# Reading a nanobody interface on a bacterial cyclase

The target is a cyclase from a Caldilineaceae bacterium, possibly one domain of a longer protein. The binder is a nanobody, numbered here straight along its chain. Every structure and every change in binding below is computed by a model, not measured in a laboratory.

Target sequence: MIYTHRFRVRAPLSAVADFHRQTASMGKITPPPILVRVHRAPAQVDSGEQMEFTMWMGPLPVRWVAQFEDVAEDSFVDRQVRGPFAQWVHRHTFVAVDEQITEVQDEVTVQLHEDSRWWQLVGFGMWMGLPVLFAYRAWRTRRLLVSTA

Starting binder sequence: EVQLQASGGGFVQPGGSLRLSCAASGYASSFPLMGWFRQAPGKEREFVSAIYSFLITITYYADSVKGRFTISRDNSKNTVYLQMNSLRAEDTATYYCAPAEFDGPGGPIASDDYWGQGTQVTVSS

A model of the two together, with the target as the first chain:
Amino acid sequence: MIYTHRFRVRAPLSAVADFHRQTASMGKITPPPILVRVHRAPAQVDSGEQMEFTMWMGPLPVRWVAQFEDVAEDSFVDRQVRGPFAQWVHRHTFVAVDEQITEVQDEVTVQLHEDSRWWQLVGFGMWMGLPVLFAYRAWRTRRLLVSTA
Amino acid sequence: EVQLQASGGGFVQPGGSLRLSCAASGYASSFPLMGWFRQAPGKEREFVSAIYSFLITITYYADSVKGRFTISRDNSKNTVYLQMNSLRAEDTATYYCAPAEFDGPGGPIASDDYWGQGTQVTVSS
């Protein structure tokens, strides 16, 4: 299953990409009631580095390990190494519309666990929630970057 | 500060029974998923049992203890119990209680941040 989302923010590409490459930014753009507790993370996204965190979806604590791949000035991938999906690959792409406006493009490839009905239900519910999650991310990103500029 | 106090261990003959207790204090008393883990000398720590207690109660057991061990929770006392029946020499280990988290289909894992002292269980003739 593939989910795509795009939005524009009034900020230069470098600022938008730098914001998304800071691992601390994930908590700032994650909607309540989802809470993220980081156990290990690099300060910035870099190829081959891993981030381990617990995602609290209400009273449901789910451990997640992500690996960062293909990190460039205008893109990177985060891939689930351990977590609620059989596959989760999230490609972040930043495209300059002009010198002051950047388009953030997200592509998420998801495969549910085949051997667990419980994890199929959890994963499907999370997948169905992606439009709300990315709408929130777009709103928060605009507020955090525009008010800084 | 999280404080977890495991107790109830001891020396028992094969086929015997023991009941372990885990008292939680601080914010650990409100964790929805609590687990028992054990470590035998020279071995990795392994999952034994877990109990999820939010709105509904769900229990989890390792295959090696299923049918012999029973996990329960008394929320009024903030205490998790592990009733161990039909004990075998292979159950000899230090038993720890800890908050747990879901780790995909592989079963619950312990939270890395909260380990108390364990209680020794020794099964020998």

How does the starting design sit? Mostly on its long CDR3 loop. There, F102 rests against the target's L60, P61 and W119 and pairs backbone to backbone with P61 and R63. E101 hydrogen-bonds to T54 and forms a salt bridge with R63. D103 pairs with R82, D112 with R63, and D113 with R37. The backbone of G104 hydrogen-bonds to W119, P105 sits against H113 and W119, I109 lies on R63, and Y114 contacts R37. CDR1 and CDR2 cover a neighboring edge: P32 touches W56 and P59, Y52 uses its side chain to hydrogen-bond to the backbone of P59, and F54 rests on P59. The target thus offers greasy and aromatic surface beside three arginines, R37, R63 and R82. This design is the first current lead, and each mutant is compared with the lead of its moment.

1. Two CDR3 positions change together. Would the F102L, D112T mutant hurt the binder's grip on the target? Prediction: No, binding should hold steady, and the current lead stays. L102 keeps its contact with the target's L60 and W119 and its backbone pairing with P61 and R63, losing only the side-chain packing on P61. T112 has no steady contact, so the salt bridge with R63 goes, and the neighboring D113 also loses its salt bridge with R37. Leucine is still hydrophobic, which may help the loop keep its place, but the contacts don't show why the lost charge pairs cost so little.

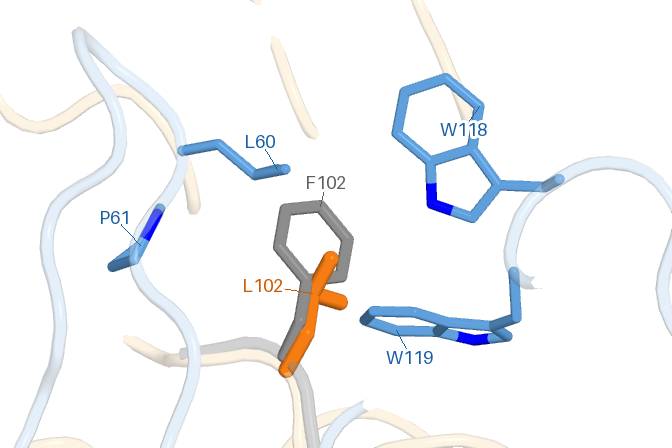
F102L, with the old side chain in gray, the new one in orange and the target's L60, P61, W118 and W119 in blue. Here and below, any dashes link polar atoms that lie close in one sampled model; some don't hold up in repeat predictions, and the text doesn't count them.

2. Now one mutation in CDR2 and one in CDR3. In which direction does Y52Q with P105E shift affinity for the target? Prediction: Sharply downward, so the current lead stays. Y52 had bonded to the backbone of the target's P59, and P105 had rested on H113 and W119. The model no longer places the mutant with confidence, so no replacement contacts can be read. A charged glutamate is probably a poor substitute for proline beside W119, though the pair doesn't reveal which mutation does the damage.

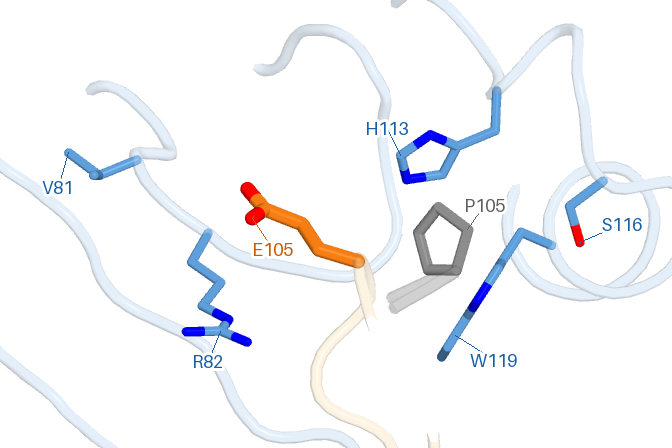
P105E, drawn with the target's V81, R82, H113, S116 and W119.

3. Four mutations arrive at once: P32L in CDR1, Y52F and F54Y in CDR2, and D112H in CDR3. Does this mutant outperform the current lead at binding? Prediction: No, it underperforms by a wide margin, and the lead is kept. Before the change, P32 touches the target's W56 and P59, Y52 bonds to the backbone of P59, F54 rests on P59, and D112 pairs with R63. Afterward the binder's placement is too uncertain to read. Phenylalanine lacks the hydroxyl group that lets tyrosine hydrogen-bond, a plausible part of the loss, but four simultaneous mutations can't be untangled.

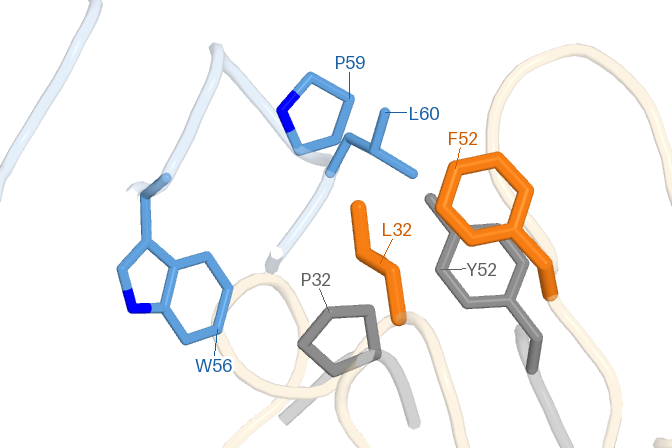
P32L and Y52F, drawn with the target's W56, P59 and L60.

4. Another group of four: S30R in CDR1, with Y52F, F54S and I56P in CDR2. Does it leave binding unchanged? Prediction: No, binding goes down, and by a lot; the lead is unchanged. S30 and I56 had no steady contact with the target, whereas Y52 and F54 both met P59. The modelled pose is again unreliable. Serine is small and polar, so it probably can't replace the greasy surface F54 offers P59. That is only one candidate among four mutations.

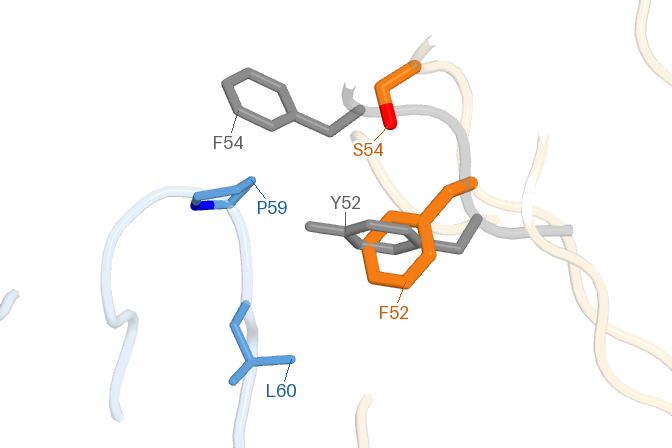
Y52F and F54S, drawn with the target's P59 and L60.

5. Back to CDR3, with G104F and A110P. Worth it? Prediction: Probably, yes. A gain in binding is expected, and this mutant becomes the current lead. G104 had offered only its backbone, hydrogen-bonded to the target's W119. F104 gives up that bond and instead rests against V62, G83, P84, H113 and W119, while P105 loses its contact with H113. Residue 110 lightly touches R63 both before and after. The large aromatic ring covering more surface may explain the gain, though A110P was never tested apart from it.

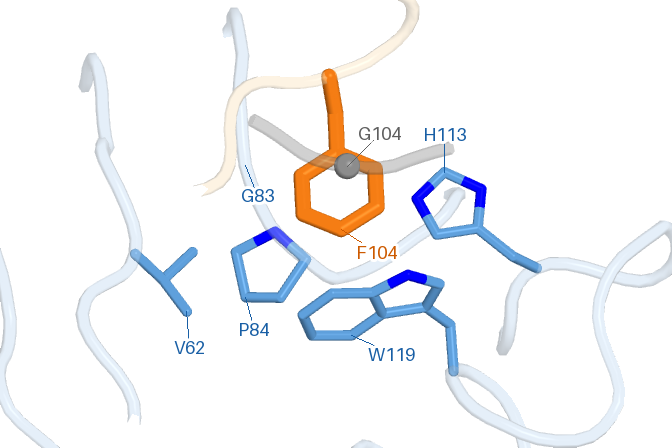
G104F, drawn with the target's V62, G83, P84, H113 and W119.

6. Two more CDR3 mutations, F102P and I109V. Would they hurt the binder's grip on the target? Prediction: Yes, they would weaken binding severely, and the lead stays. In the lead, F102 contacts the target's L60, P61, V62 and W119 and pairs through its backbone with P61 and R63, while I109 rests on R63. With the mutations, no trustworthy placement remains. Proline is poorly suited to backbone hydrogen bonding, which may be what fails at 102, where leucine had been tolerated alongside D112T. The share owed to I109V is unknown.

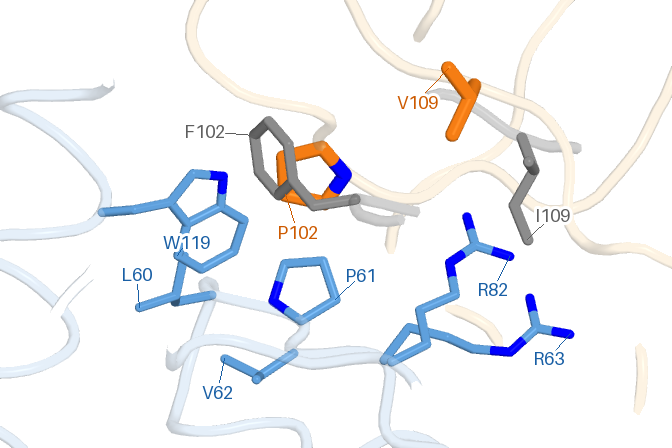
F102P and I109V, drawn with the target's L60, P61, V62, R63, R82 and W119.

7. Four CDR3 positions move together: A100Y, I109E, S111D and D112E. Predict the direction in which they shift affinity. Prediction: Steeply downward, and the lead is retained. I109 had rested on the target's R63; A100 had only brushed P61, S111 had brushed R37, and D112 had lightly touched R37, H39 and R63. The mutant has no dependable pose. Extra acids near arginines might look attractive on charge alone, so the contacts don't explain this drop, and no single mutation can be blamed.

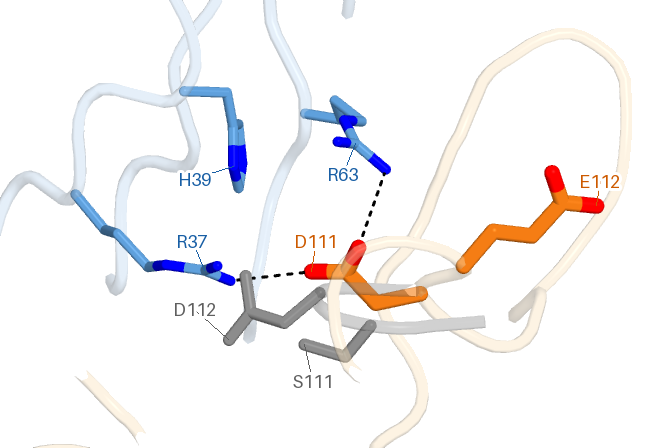
S111D and D112E, drawn with the target's R37, H39 and R63.

8. A single CDR3 mutation, D112Y. Does this mutant outperform the current lead at binding? Prediction: No, they perform alike, so the lead isn't replaced. D112 makes only light contact with the target's R37, H39 and R63. Y112 settles against R37, and the backbone of neighboring S111 gains a hydrogen bond to R37. Tyrosine's larger aromatic side chain probably makes up for the lost negative charge without adding a net benefit here.

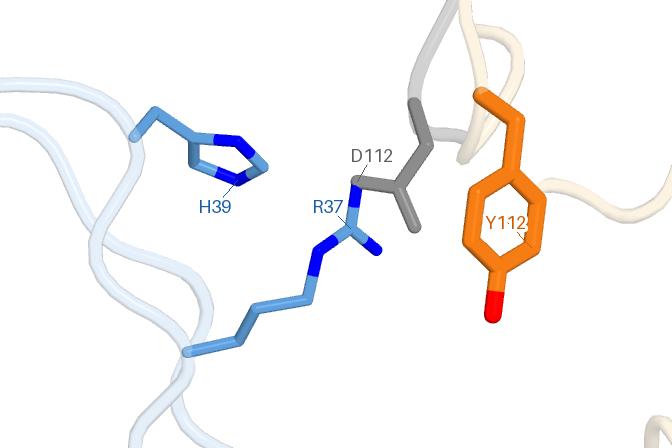
D112Y, drawn with the target's R37 and H39.

9. D112Y returns in company, with D103F, F104G and G107D, all in CDR3. Does this combination leave binding unchanged? Prediction: No, binding goes up, and the mutant becomes the current lead. D103 had a salt bridge with the target's R82; F103 instead packs against R63, W64, V65 and R82 and adds a backbone hydrogen bond to R82. G104 gives up the broad contacts of F104 but regains its backbone bond to W119. P105 again meets H113 and W119, Y112 rests on R37, D107 brushes R82, and the backbone of P110 bonds to R63. On the other side, F31 loses W56 and Y52 loses L60. Moving the aromatic ring from 104 to 103 may suit the strand better, but the gain belongs to the group.

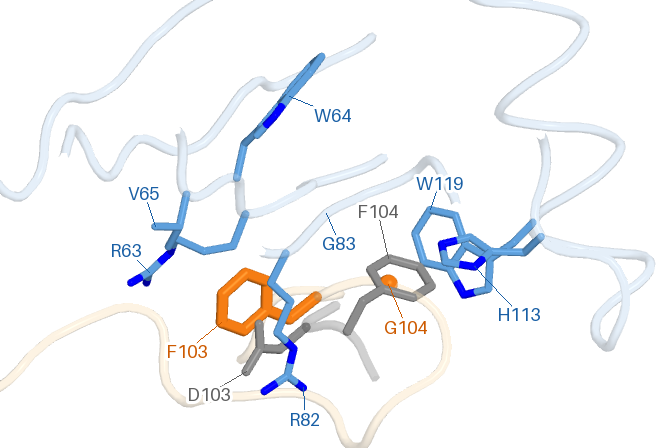
F104G and D103F, drawn with the target's R63, W64, V65, R82, G83, H113 and W119.

10. One quiet swap in CDR2, I58L. Worth it? Prediction: Not for binding; no change is expected, and the lead stays. Neither I58 nor L58 has steady contact with the target. The two side chains are similar in size and both greasy, so a neutral result is unsurprising.

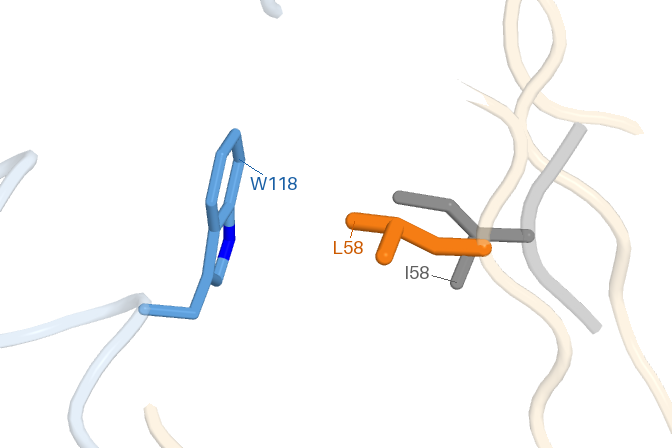
I58L, drawn with the target's W118.

11. A single CDR1 mutation, F31R. Would it hurt the binder's grip on the target? Prediction: No, it would improve it, and this mutant takes over as the current lead. F31 has no steady contact in the previous lead, whereas R31 rests against the target's W56. Elsewhere, Y112 leaves R37 for H39 and E52 and hydrogen-bonds to E52, while S111 loses backbone bonds to R37 and R63. Arginine's long, positively charged side chain can sit favorably against an aromatic ring, a likely contributor. Because the mutation stands alone, the predicted gain is its own.

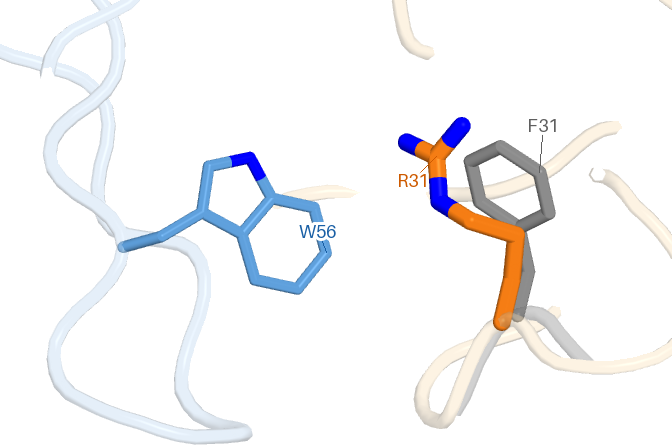
F31R, drawn with the target's W56.

12. Two of the CDR3 aromatics change, F103L and Y112W. In which direction does affinity shift? Prediction: Strongly downward, so the lead remains. L103 keeps contact with the target's R63 and R82 but loses W64, V65 and the backbone bond to R82. W112 makes no steady contact, where Y112 had touched H39, E52 and R63 and hydrogen-bonded to E52. Tryptophan is aromatic too, but bulkier than tyrosine, and may not fit this spot. How the loss divides between the two positions is unresolved.

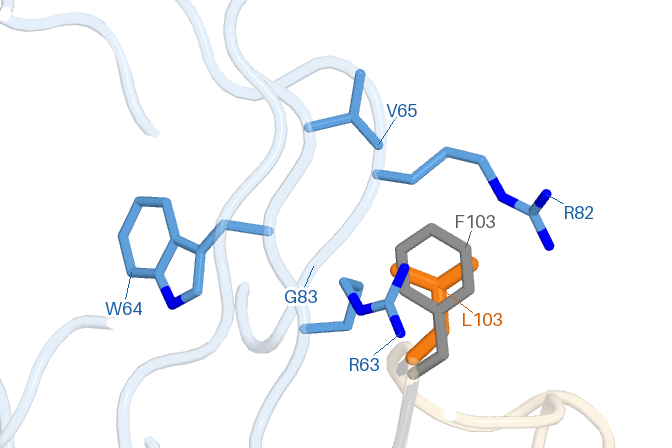
F103L, drawn with the target's R63, W64, V65, R82 and G83.

13. Position 104 in CDR3 again, now with G104M alone. Does it outperform the current lead? Prediction: No, it underperforms badly, and the lead is kept. G104 bonds to the target's W119 through its backbone. With M104, the model can't settle on a convincing placement. Glycine has no side chain, so methionine's bulk may disturb the present fit. Bulk isn't always excluded, since F104 was accepted earlier, but there residue 103 was still aspartate.

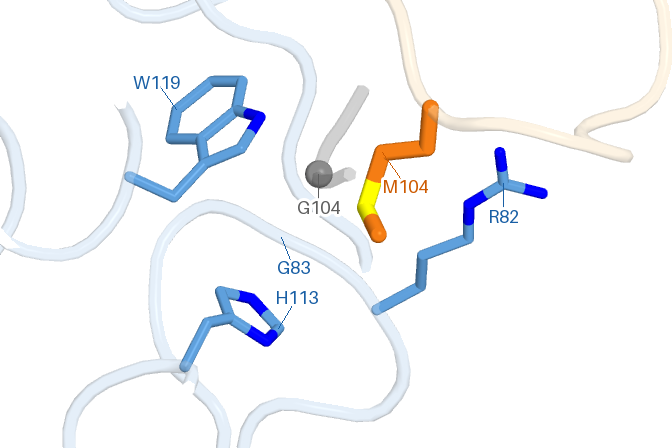
G104M laid onto the earlier design's pose, drawn with the target's R82, G83, H113 and W119.

14. A lone CDR2 mutation, Y52N. Does it leave binding unchanged? Prediction: No, binding goes down, and far down; the lead stands. Y52 hydrogen-bonds through its side chain to the backbone of the target's P59, and in the mutant no secure pose survives. Asparagine can also hydrogen-bond, but it is smaller and not aromatic, so polarity alone is probably not enough. Here the predicted loss can be assigned to position 52 itself.

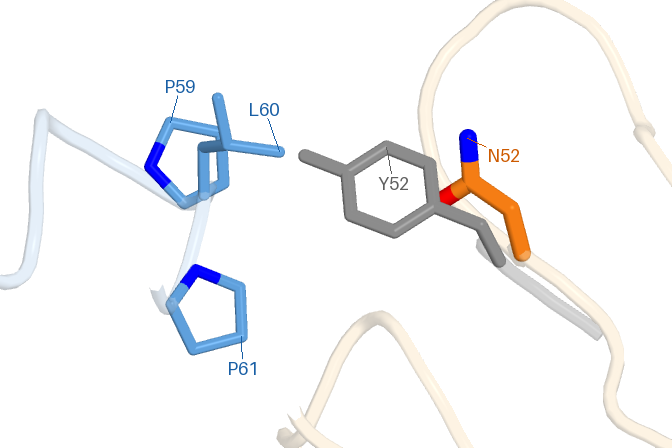
Y52N, drawn with the target's P59, L60 and P61.

15. Two neighbors in CDR2 change, Y52D and F54V. Worth it? Prediction: Probably not; binding is predicted to fall heavily, leaving the lead in place. Y52 and F54 both meet the target's P59, one by hydrogen bond and the other by packing. Their replacements leave the complex without a clear arrangement. Aspartate, like asparagine, is smaller than tyrosine and lacks its ring, which may be enough to cause trouble. Whether V54 adds to it can't be told.

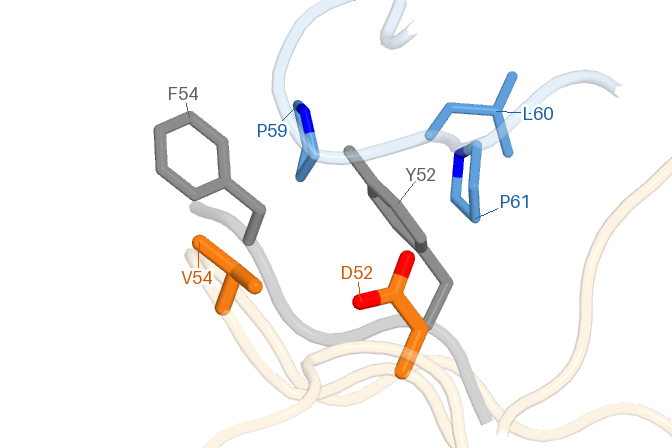
Y52D and F54V, drawn with the target's P59, L60 and P61.

16. In CDR3, F103Q comes with S111E. Would this mutant hurt the binder's grip? Prediction: No, binding should hold steady, and the current lead stays. Q103 gives up contact with the target's R63, W64 and V65 but still touches R82 and hydrogen-bonds to it. E111 forms a salt bridge with R37, and its backbone bonds to R63. Y112 swings from H39 and E52 back to R37. The new opposite-charge pair may offset the lost aromatic contact, though the two mutations aren't separated.

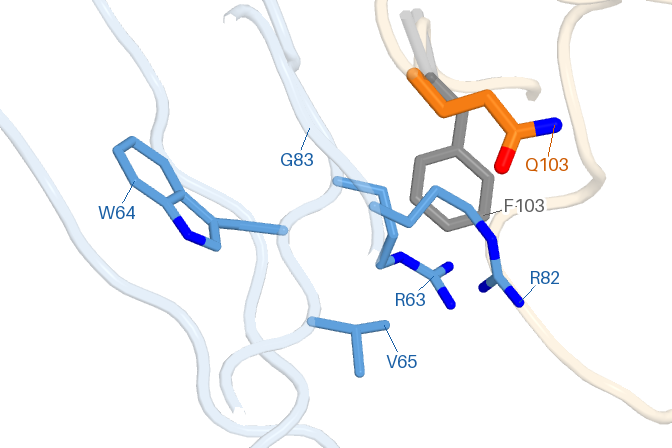
F103Q, drawn with the target's R63, W64, V65, R82 and G83.

17. Finally, Y52F in CDR2 with Y112D in CDR3. Predict the direction in which affinity shifts. Prediction: Downward; affinity likely drops, clearly though not drastically, and the lead is kept. F52 still rests on the target's P59 but loses the hydrogen bond. D112 gains a salt bridge with R63 yet gives up H39 and the hydrogen bond to E52, and P105 loses W119. Aspartate and the target's E52 are both acidic, so that exchange is probably unhelpful. The pair shares the blame.

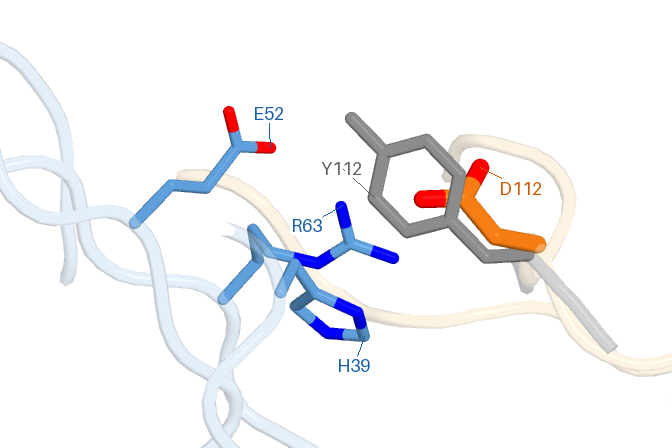
Y112D, drawn with the target's H39, E52 and R63.

The overall best is therefore the F31R mutant. It differs from the starting design by F31R, D103F, G107D, A110P and D112Y, and is predicted to bind far better, with moderate confidence in its modelled interface.

Final binder sequence: EVQLQASGGGFVQPGGSLRLSCAASGYASSRPLMGWFRQAPGKEREFVSAIYSFLITITYYADSVKGRFTISRDNSKNTVYLQMNSLRAEDTATYYCAPAEFFGPGDPIPSYDYWGQGTQVTVSS

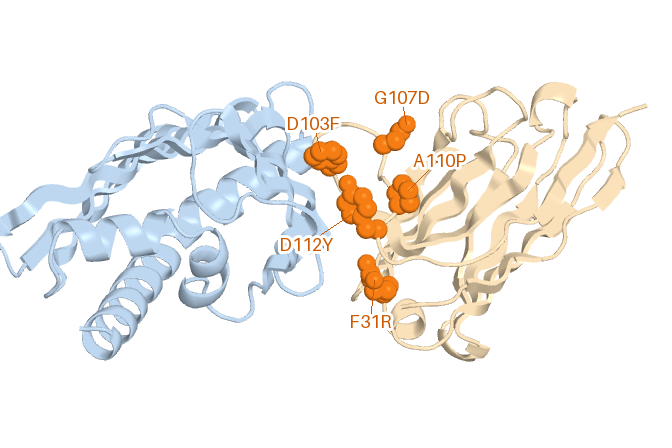
The whole final complex, with the target in pale blue, the binder in pale orange and the side chains that differ from the start as orange spheres.

What does this target want from a binder? The predictions favor a tyrosine at 52, able to hydrogen-bond to the backbone of the target's P59. Asparagine alone is predicted to be very damaging there, and every other replacement came in a losing group. Keeping F54 and P32 beside P59 also looks prudent, though neither was tested alone.

In CDR3, a hydrophobic residue at 102 suits the surface around L60 and W119: phenylalanine is in the best design, leucine seems tolerable, and proline is suspect. Position 103 can use an aromatic ring along R63 to V65, but glutamine holds up when E111 comes with it. In the final arrangement, 104 is best left as glycine. P105 and I109 are sensible to keep, on less certain evidence.

At 112, tyrosine serves the final lead well, reaching H39 and E52, but it brought no gain alone in an earlier lead. Arginine at 31 is the clearest single improvement, set against W56. Acids can pair with the target's arginines, as E101 and D113 do, yet adding more isn't reliably rewarded. The predictions favor keeping the P59 anchor and the backbone pairing at 102, then fitting side chains around them.